# Side-chain replacements in a minibinder against a Pseudomonas DUF3969 protein

The target is a DUF3969 family protein from Pseudomonas.

Target sequence: MKMICVPLTLEAMRLLDINDCPDSLLETIHLTDEDYKKLLISGAVETINNTLGKIIDDYEDESINTNEDLIKALAIFKDHLTPENSSIMKKLIHLNTIAIKNHTGLFFFF

Starting binder sequence: SQKGRLLTEEEKEKAKEQLLEAFPGYKDEVEEIIAKADIEFGRYQKINLVLRTSSQEEKEEFIKELIERYLNN

Predicted starting complex, target first:
């Protein structure tokens, strides 16, 4: 089962880093197998990994948490948005926007 | 970030307690995972998040995922 979350404040991100963040301070999505496949087929994850030097993959845990990297990731998600993948890609664009606004990060628990 | 470091023995015991409470039907598998596996901190963060935020069906999928990752090479 795959999860993506965004800490809603800098304090929440600090608490997450010590495994002590309450769930009310995170915005979390759970990916179905179908959504995960659509996300991979989009090429967005491969492009993020290649562009940002990340390892977002099965059984890997990764984060995007600098302002520069979050802006690049947002552009990549938008560039890879299609009608077929819109339900999952719009959720990622939403989480990415929250992370930028709150100066936190996207956290991938795959 | 701490995601790649391995769990301490104290953290493994805490993870074990959480998993046994959540998955009493998987006691033997949980004990084997904790005894054998080098568990990364990111996995510990995921365990905590799954147990707090997931449906019962999603939790069932997750424990099978842990078994596959750590017991079925």

Every structure and binding outcome described here is a computed prediction, not a measurement.

1. In the starting binder, the first template, R52 of helix 3 hydrogen-bonds to the backbone of target C21. Is R52K tolerated without loss of affinity? Yes, and predicted affinity even improves. The lysine keeps the positive charge but only grazes target C21 and D23, so the contacts do not explain the gain. R52K joins the template.

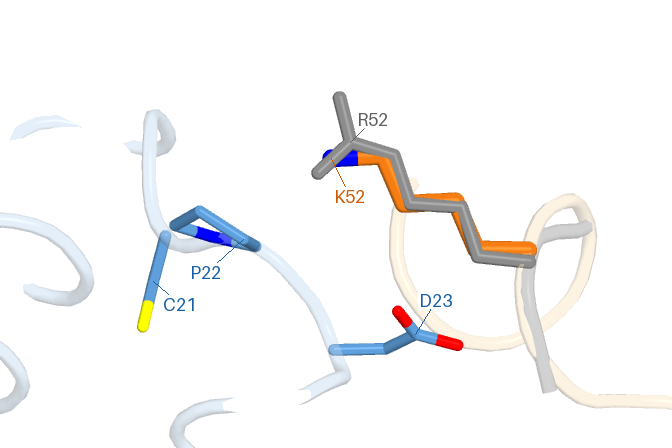
Binder R52K beside target C21, P22 and D23, with the old side chain gray, the new one orange and target residues blue. The close-ups each come from a single predicted structure, whose polar contacts are dashed; some don't hold up in repeat predictions, and the text doesn't count them.

2. Binder F41, in helix 3, rests against target D17, I18 and N19. Is the effect of F41S on affinity enhancing, neutral or detrimental? Detrimental, by prediction. Serine makes no lasting contact, and although binder Q45 and E68 gain some, these probably cannot make up for the surface the ring covers. The template keeps F41.

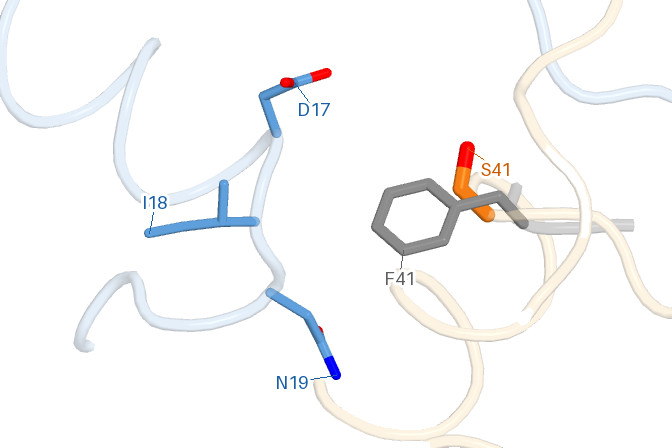
Binder F41S with target D17, I18 and N19.

3. In helix 3, binder G42 brushes target D61 and F109, while binder R43 lies against target Y59 and holds D61 through a salt bridge and a backbone hydrogen bond. What do G42S and R43M do to the interaction? They are predicted to loosen it and are dropped. S42 hydrogen-bonds to target D61, but M43 finds no stable partner. The new bond seems a poor substitute for a charge pair.

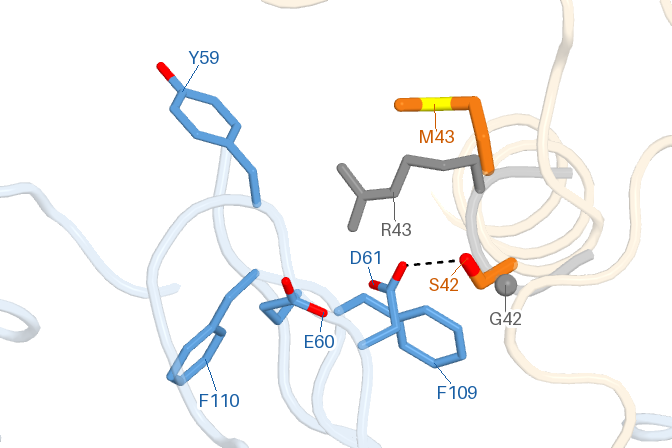
Binder G42S and R43M near target Y59, D61 and F109.

4. Binder loop residue K3 leans on target D61 and E62, and binder R43 engages target Y59 and D61. Are K3L and R43M tolerated together? No, predicted affinity falls, and the template stands. L3 keeps the lysine's packing, but M43 hardly reaches target D61. Removing two positive charges beside an acidic patch is the likely cost, though their shares cannot be separated.

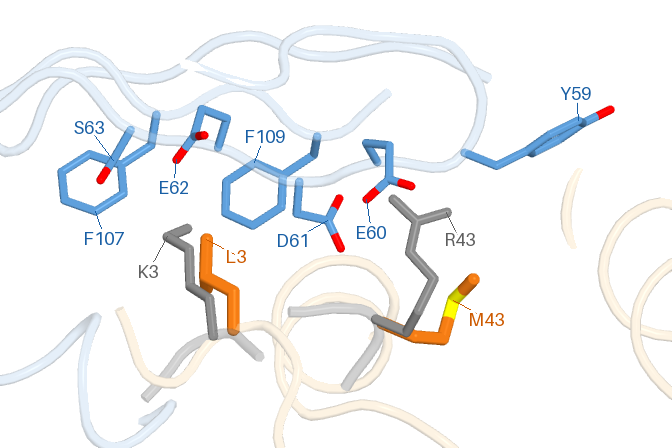
Binder K3L and R43M near target Y59, D61 and E62.

5. Binder T53, in helix 3, touches target D23 and hydrogen-bonds to target H30. Is T53V enhancing, neutral or detrimental? Detrimental to computed affinity, so T53 stays. Valine still touches D23, but the H30 bonds from binder positions 53 and 58 disappear, while binder S54 gains one. Valine is about the size of threonine, which suggests that the hydroxyl matters.

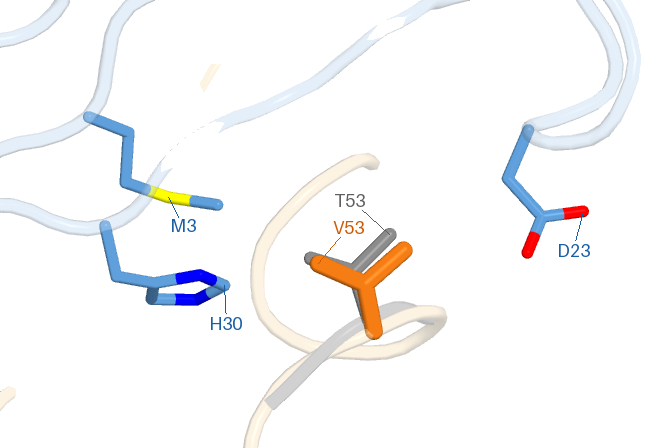
Binder T53V with target M3, D23 and H30.

6. Along helix 3, binder Y44 touches target N19, Q45 bonds to the target's L16 backbone and touches its F109, and L49 nestles against target M3 and F109. What do Y44K, Q45V and L49F do to the interaction? They loosen it greatly in the prediction and are discarded. No reliable binding arrangement emerges, so there are no new contacts to interpret, and no single replacement can be blamed.

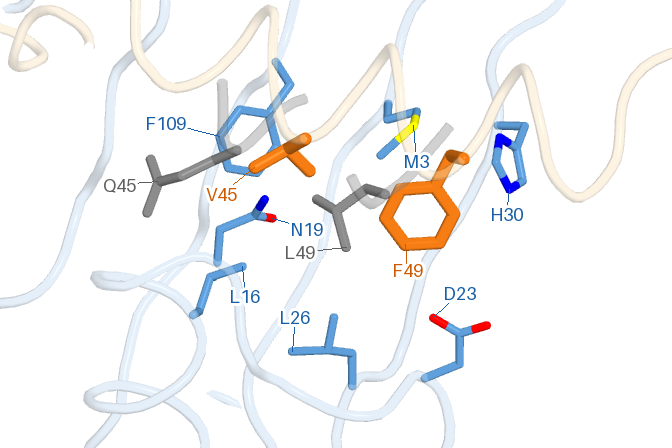
Binder Q45V and L49F with target M3, L16, N19 and F109.

7. Binder G42 skims target D61 and F109, R43 engages target Y59 and D61, and E58 in helix 4 hydrogen-bonds to target H30. Are G42S, R43H and E58D tolerated? No, modelled affinity drops sharply, and none is kept. S42 bonds to target D61, H43 only grazes it, and D58 lies against target M1. Histidine is shorter than arginine and mostly uncharged, so the missing salt bridge is again a suspect.

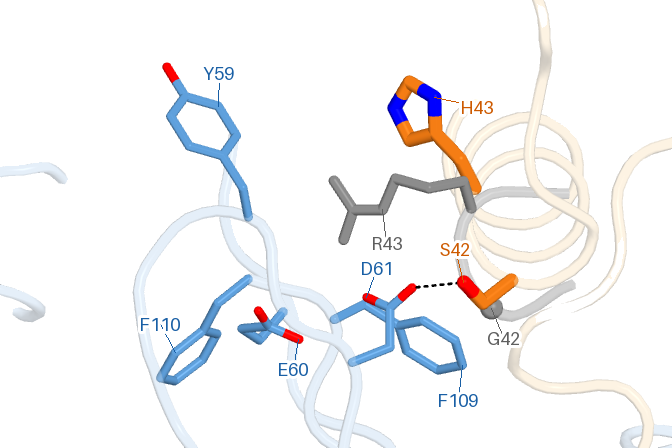
Binder G42S and R43H near target Y59, D61 and F109.

8. Binder K46, in helix 3, hydrogen-bonds to the backbones of target M1 and F110 and touches F109; binder L49 contacts target M3 and F109. Are K46V and L49M enhancing, neutral or detrimental? Detrimental to predicted affinity, leaving the template unchanged. M49 retains the leucine's partners and adds target L26, while V46 keeps only target F109. Valine's side chain cannot donate hydrogen bonds, a loss that plausibly outweighs the extra packing.

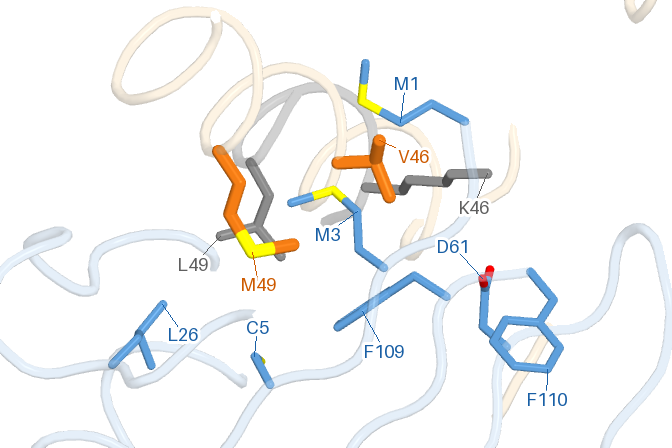
Binder K46V and L49M among target M1, M3, L26, F109 and F110.

9. Binder F41 covers target D17, I18 and N19, and R43 engages target Y59 and D61. Binder E61, in helix 4, touches target M1 and bonds to its backbone, close to the target's similarly charged D33. What do F41I, R43P and E61D do to the interaction? They are computed to loosen it severely and are dropped. I41 just reaches target D17, P43 just reaches target D61, and the binder's new D61 has no lasting contact. These losses probably add up, and proline may also strain helix 3.

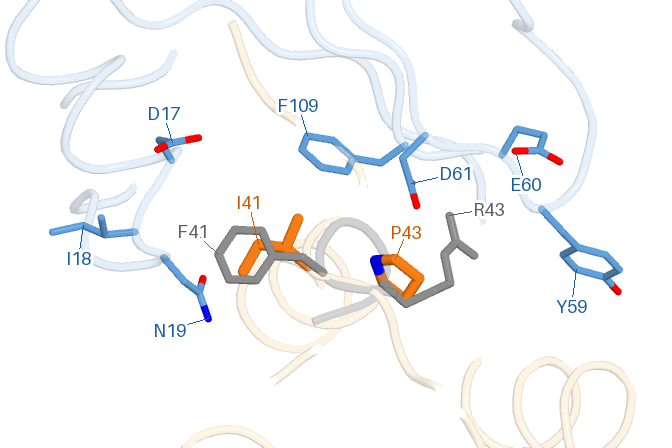
Binder F41I and R43P with target D17, I18, N19, Y59 and D61.

10. In helix 3, binder Y44 and N48 both touch target N19, N48 with a hydrogen bond, while K46 holds target M1, F109 and F110. Are Y44H, K46Y and N48G tolerated? No, much predicted affinity is lost, and the template stands. H44 bonds to target N19, but G48 loses contact. Y46 keeps the bond to target M1 and lies against M3 and F109, without the F110 bond. The lost bonds and glycine's poor helix propensity may all contribute.

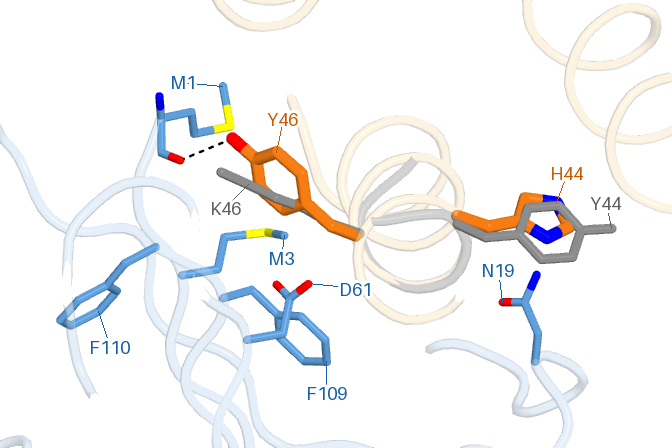
Binder Y44H and K46Y with target M1, M3, N19, F109 and F110.

11. Binder loop residue Q2 grazes target D17, R43 engages target Y59 and D61, and N48 bonds to target N19. Are Q2M, R43F and N48R enhancing, neutral or detrimental? Detrimental in the model, so none is adopted. R48 lies along target N19 and D20 and bonds to the C21 backbone, but binder M2 and F43 make no persistent contact. A neutral ring apparently cannot do the work of R43, although the other replacements may share the cost.

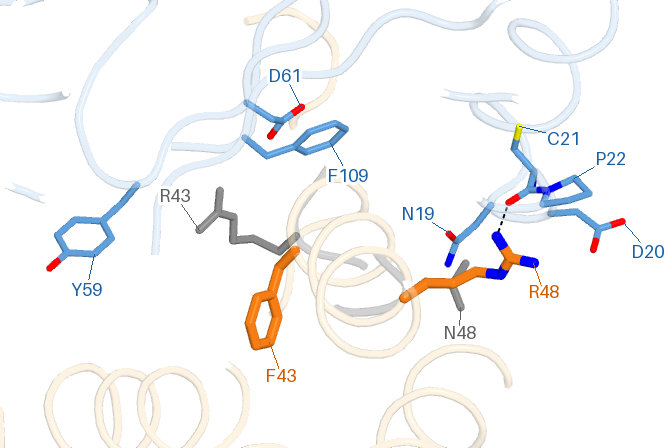
Binder R43F and N48R with target N19, D20, C21, Y59 and D61.

12. Binder T53 still touches target D23 and bonds to target H30. What does T53L do to the interaction? It loosens the predicted interaction, and T53 remains. Leucine reaches target D23 and T28, but neither it nor binder E58 bonds to H30. As with valine, nonpolar packing seems not to replace the hydroxyl.

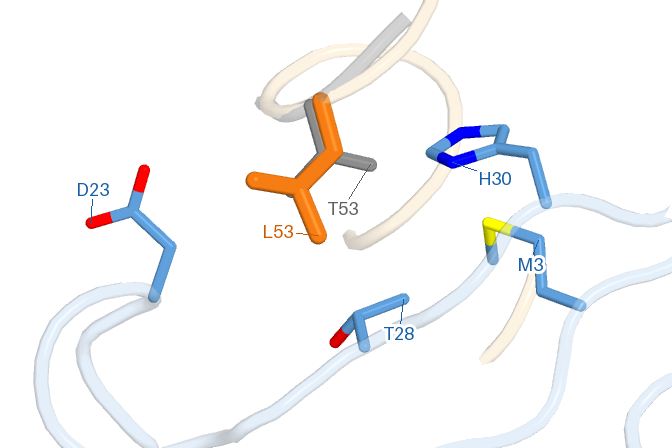
Binder T53L with target D23, T28 and H30.

13. Binder Q2 lightly touches target D17, and binder Q45 bonds to the target's L16 backbone while contacting its F109. Are Q2N and Q45I tolerated? Yes, and predicted affinity even rises, so both enter the template. N2 remains marginal, whereas I45 gives up the hydrogen bond and settles against target L16, N19 and F109. Binder F41 loses its contact with target D17. A better nonpolar fit at position 45 is the likelier cause, though neither replacement is tested alone.

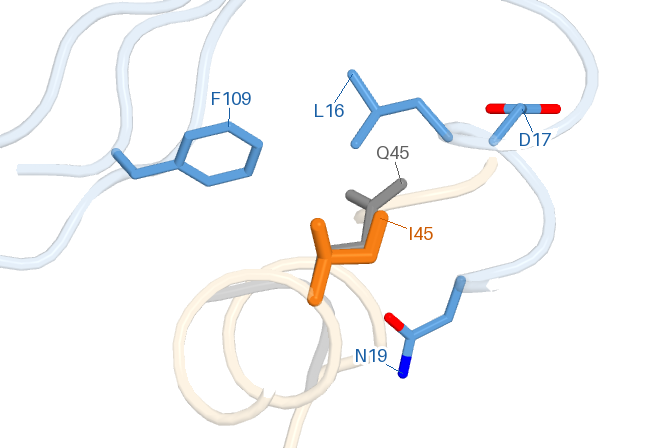
Binder Q45I with target L16, N19 and F109.

14. Binder N48 touches and bonds to target N19. In helix 4, binder E61 sits near the target's acidic D33, and binder R69 lies against target Y59 and bonds to its backbone. Are N48S, E61M and R69Y enhancing, neutral or detrimental? Enhancing, by prediction, and all three are carried forward. S48 keeps a bond to target N19, Y69 rests on target Y59, M61 has no stable contact, and binder K52 gains a bond to the target's C21 backbone. Aromatic packing, that new bond or reduced charge repulsion could help, but this trial cannot distinguish them.

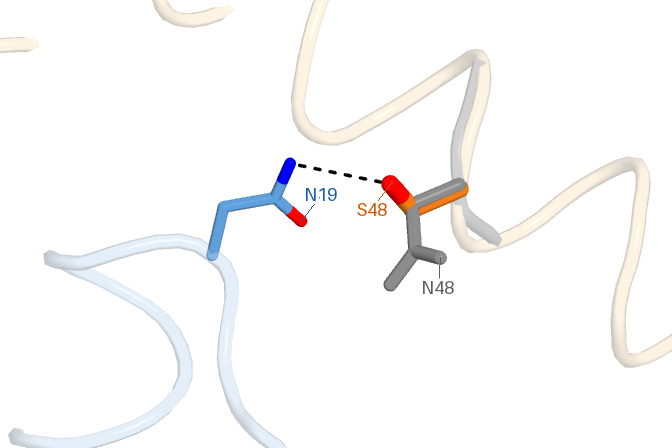
Binder N48S beside target N19.

15. Binder I45 contacts target L16, N19 and F109, T53 bonds to target H30, and E58 now rests on target M1. What do I45Q, T53Y and E58I do to the interaction? They loosen it greatly in the model and are rejected. Q45 regains the bond to the target's L16 backbone, and I58 stays on target M1. Y53 lies against target P22 and D23, bonding to the D23 backbone instead of H30. Losing both the isoleucine's fit and the H30 bond may explain the drop.

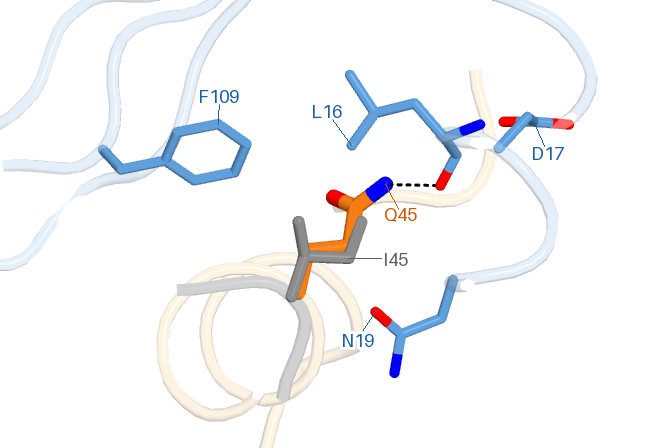
Binder I45Q with target L16, N19 and F109.

16. Binder K46 links the backbones of target M1 and F110 and touches F109. Is K46V tolerated on its own? No, predicted affinity falls steeply, so K46 stays. Valine contacts target M3 and F109 but makes neither hydrogen bond, and binder R43 loses its packing on target Y59 and its backbone bond to D61. The lysine's long reach and charged amine probably secure both ends of the target chain and help seat neighboring binder residues.

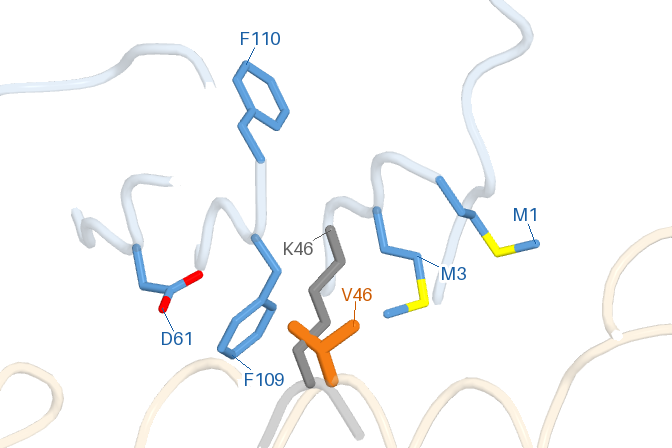
Binder K46V with target M1, M3, F109 and F110.

17. Binder R43 engages target Y59 and D61, and binder I45 fits against target L16, N19 and F109. Are R43M and I45Q enhancing, neutral or detrimental? Strongly detrimental to computed affinity, and neither is kept. M43 scarcely meets target D61, while Q45 exchanges packing on target L16 for a backbone hydrogen bond. The design probably pays for surrendering both a salt bridge and nonpolar contact.

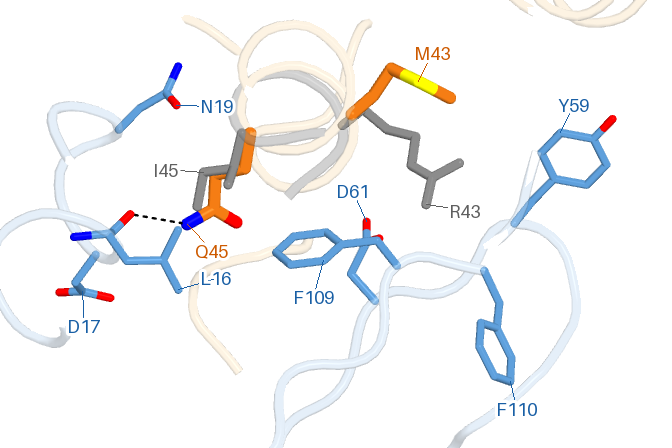
Binder R43M and I45Q with target L16, N19, Y59, D61 and F109.

18. Binder L20 in helix 1, V30 in helix 2 and M61 in helix 4 have no lasting target contact. What do L20I, V30I and M61E do to the interaction? Nothing notable; the predicted interaction holds, and the template is left as it is. Neither isoleucine engages the target, and binder E61 again sits near target D33. This suggests that relieving that repulsion contributes little in trial 14.

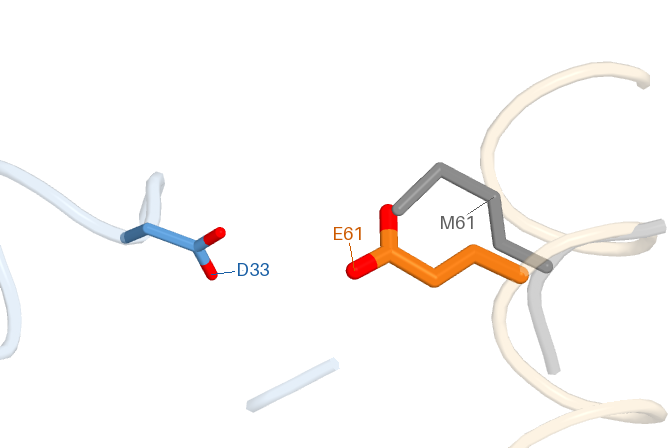
Binder M61E beside target D33.

The best design is the template from trial 14, carrying Q2N, Q45I, N48S, R52K, E61M and R69Y. It is predicted to bind far better than the starting binder, with a confidently modelled interface.

Final binder sequence: SNKGRLLTEEEKEKAKEQLLEAFPGYKDEVEEIIAKADIEFGRYIKISLVLKTSSQEEKEMFIKELIEYYLNN

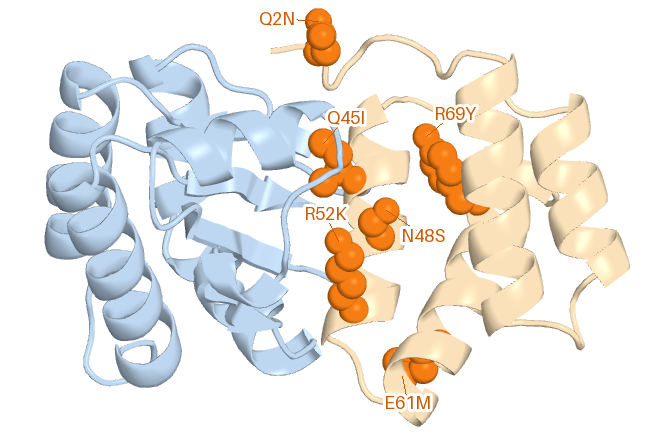
The whole final complex, with the target pale blue, the binder pale orange and side chains that differ from the start as orange spheres.

The predictions favor a binder whose helix 3 carries the interface, combining charged anchors with nonpolar packing. They favor arginine at binder position 43, against target D61 and Y59, and lysine at 46, reaching the backbones of target M1 and F110. The case for K46 includes a single replacement, whereas that for R43 rests on consistent losses in combined ones. A large ring at 41 suits target I18 and N19, and threonine at 53 offers a hydroxyl to target H30.

With less certainty, the predictions favor isoleucine at binder position 45 beside leucine at 49, covering the patch formed by target M3, L16 and F109, along with a small hydrogen-bonding residue at 48 for target N19 and tyrosine at 69 against target Y59. Lysine is preferred to arginine at 52 for reasons that remain unclear. The replacements to avoid are those that neutralize binder R43 or K46, shrink F41 or cost T53 its hydrogen bond, even when they add contacts elsewhere.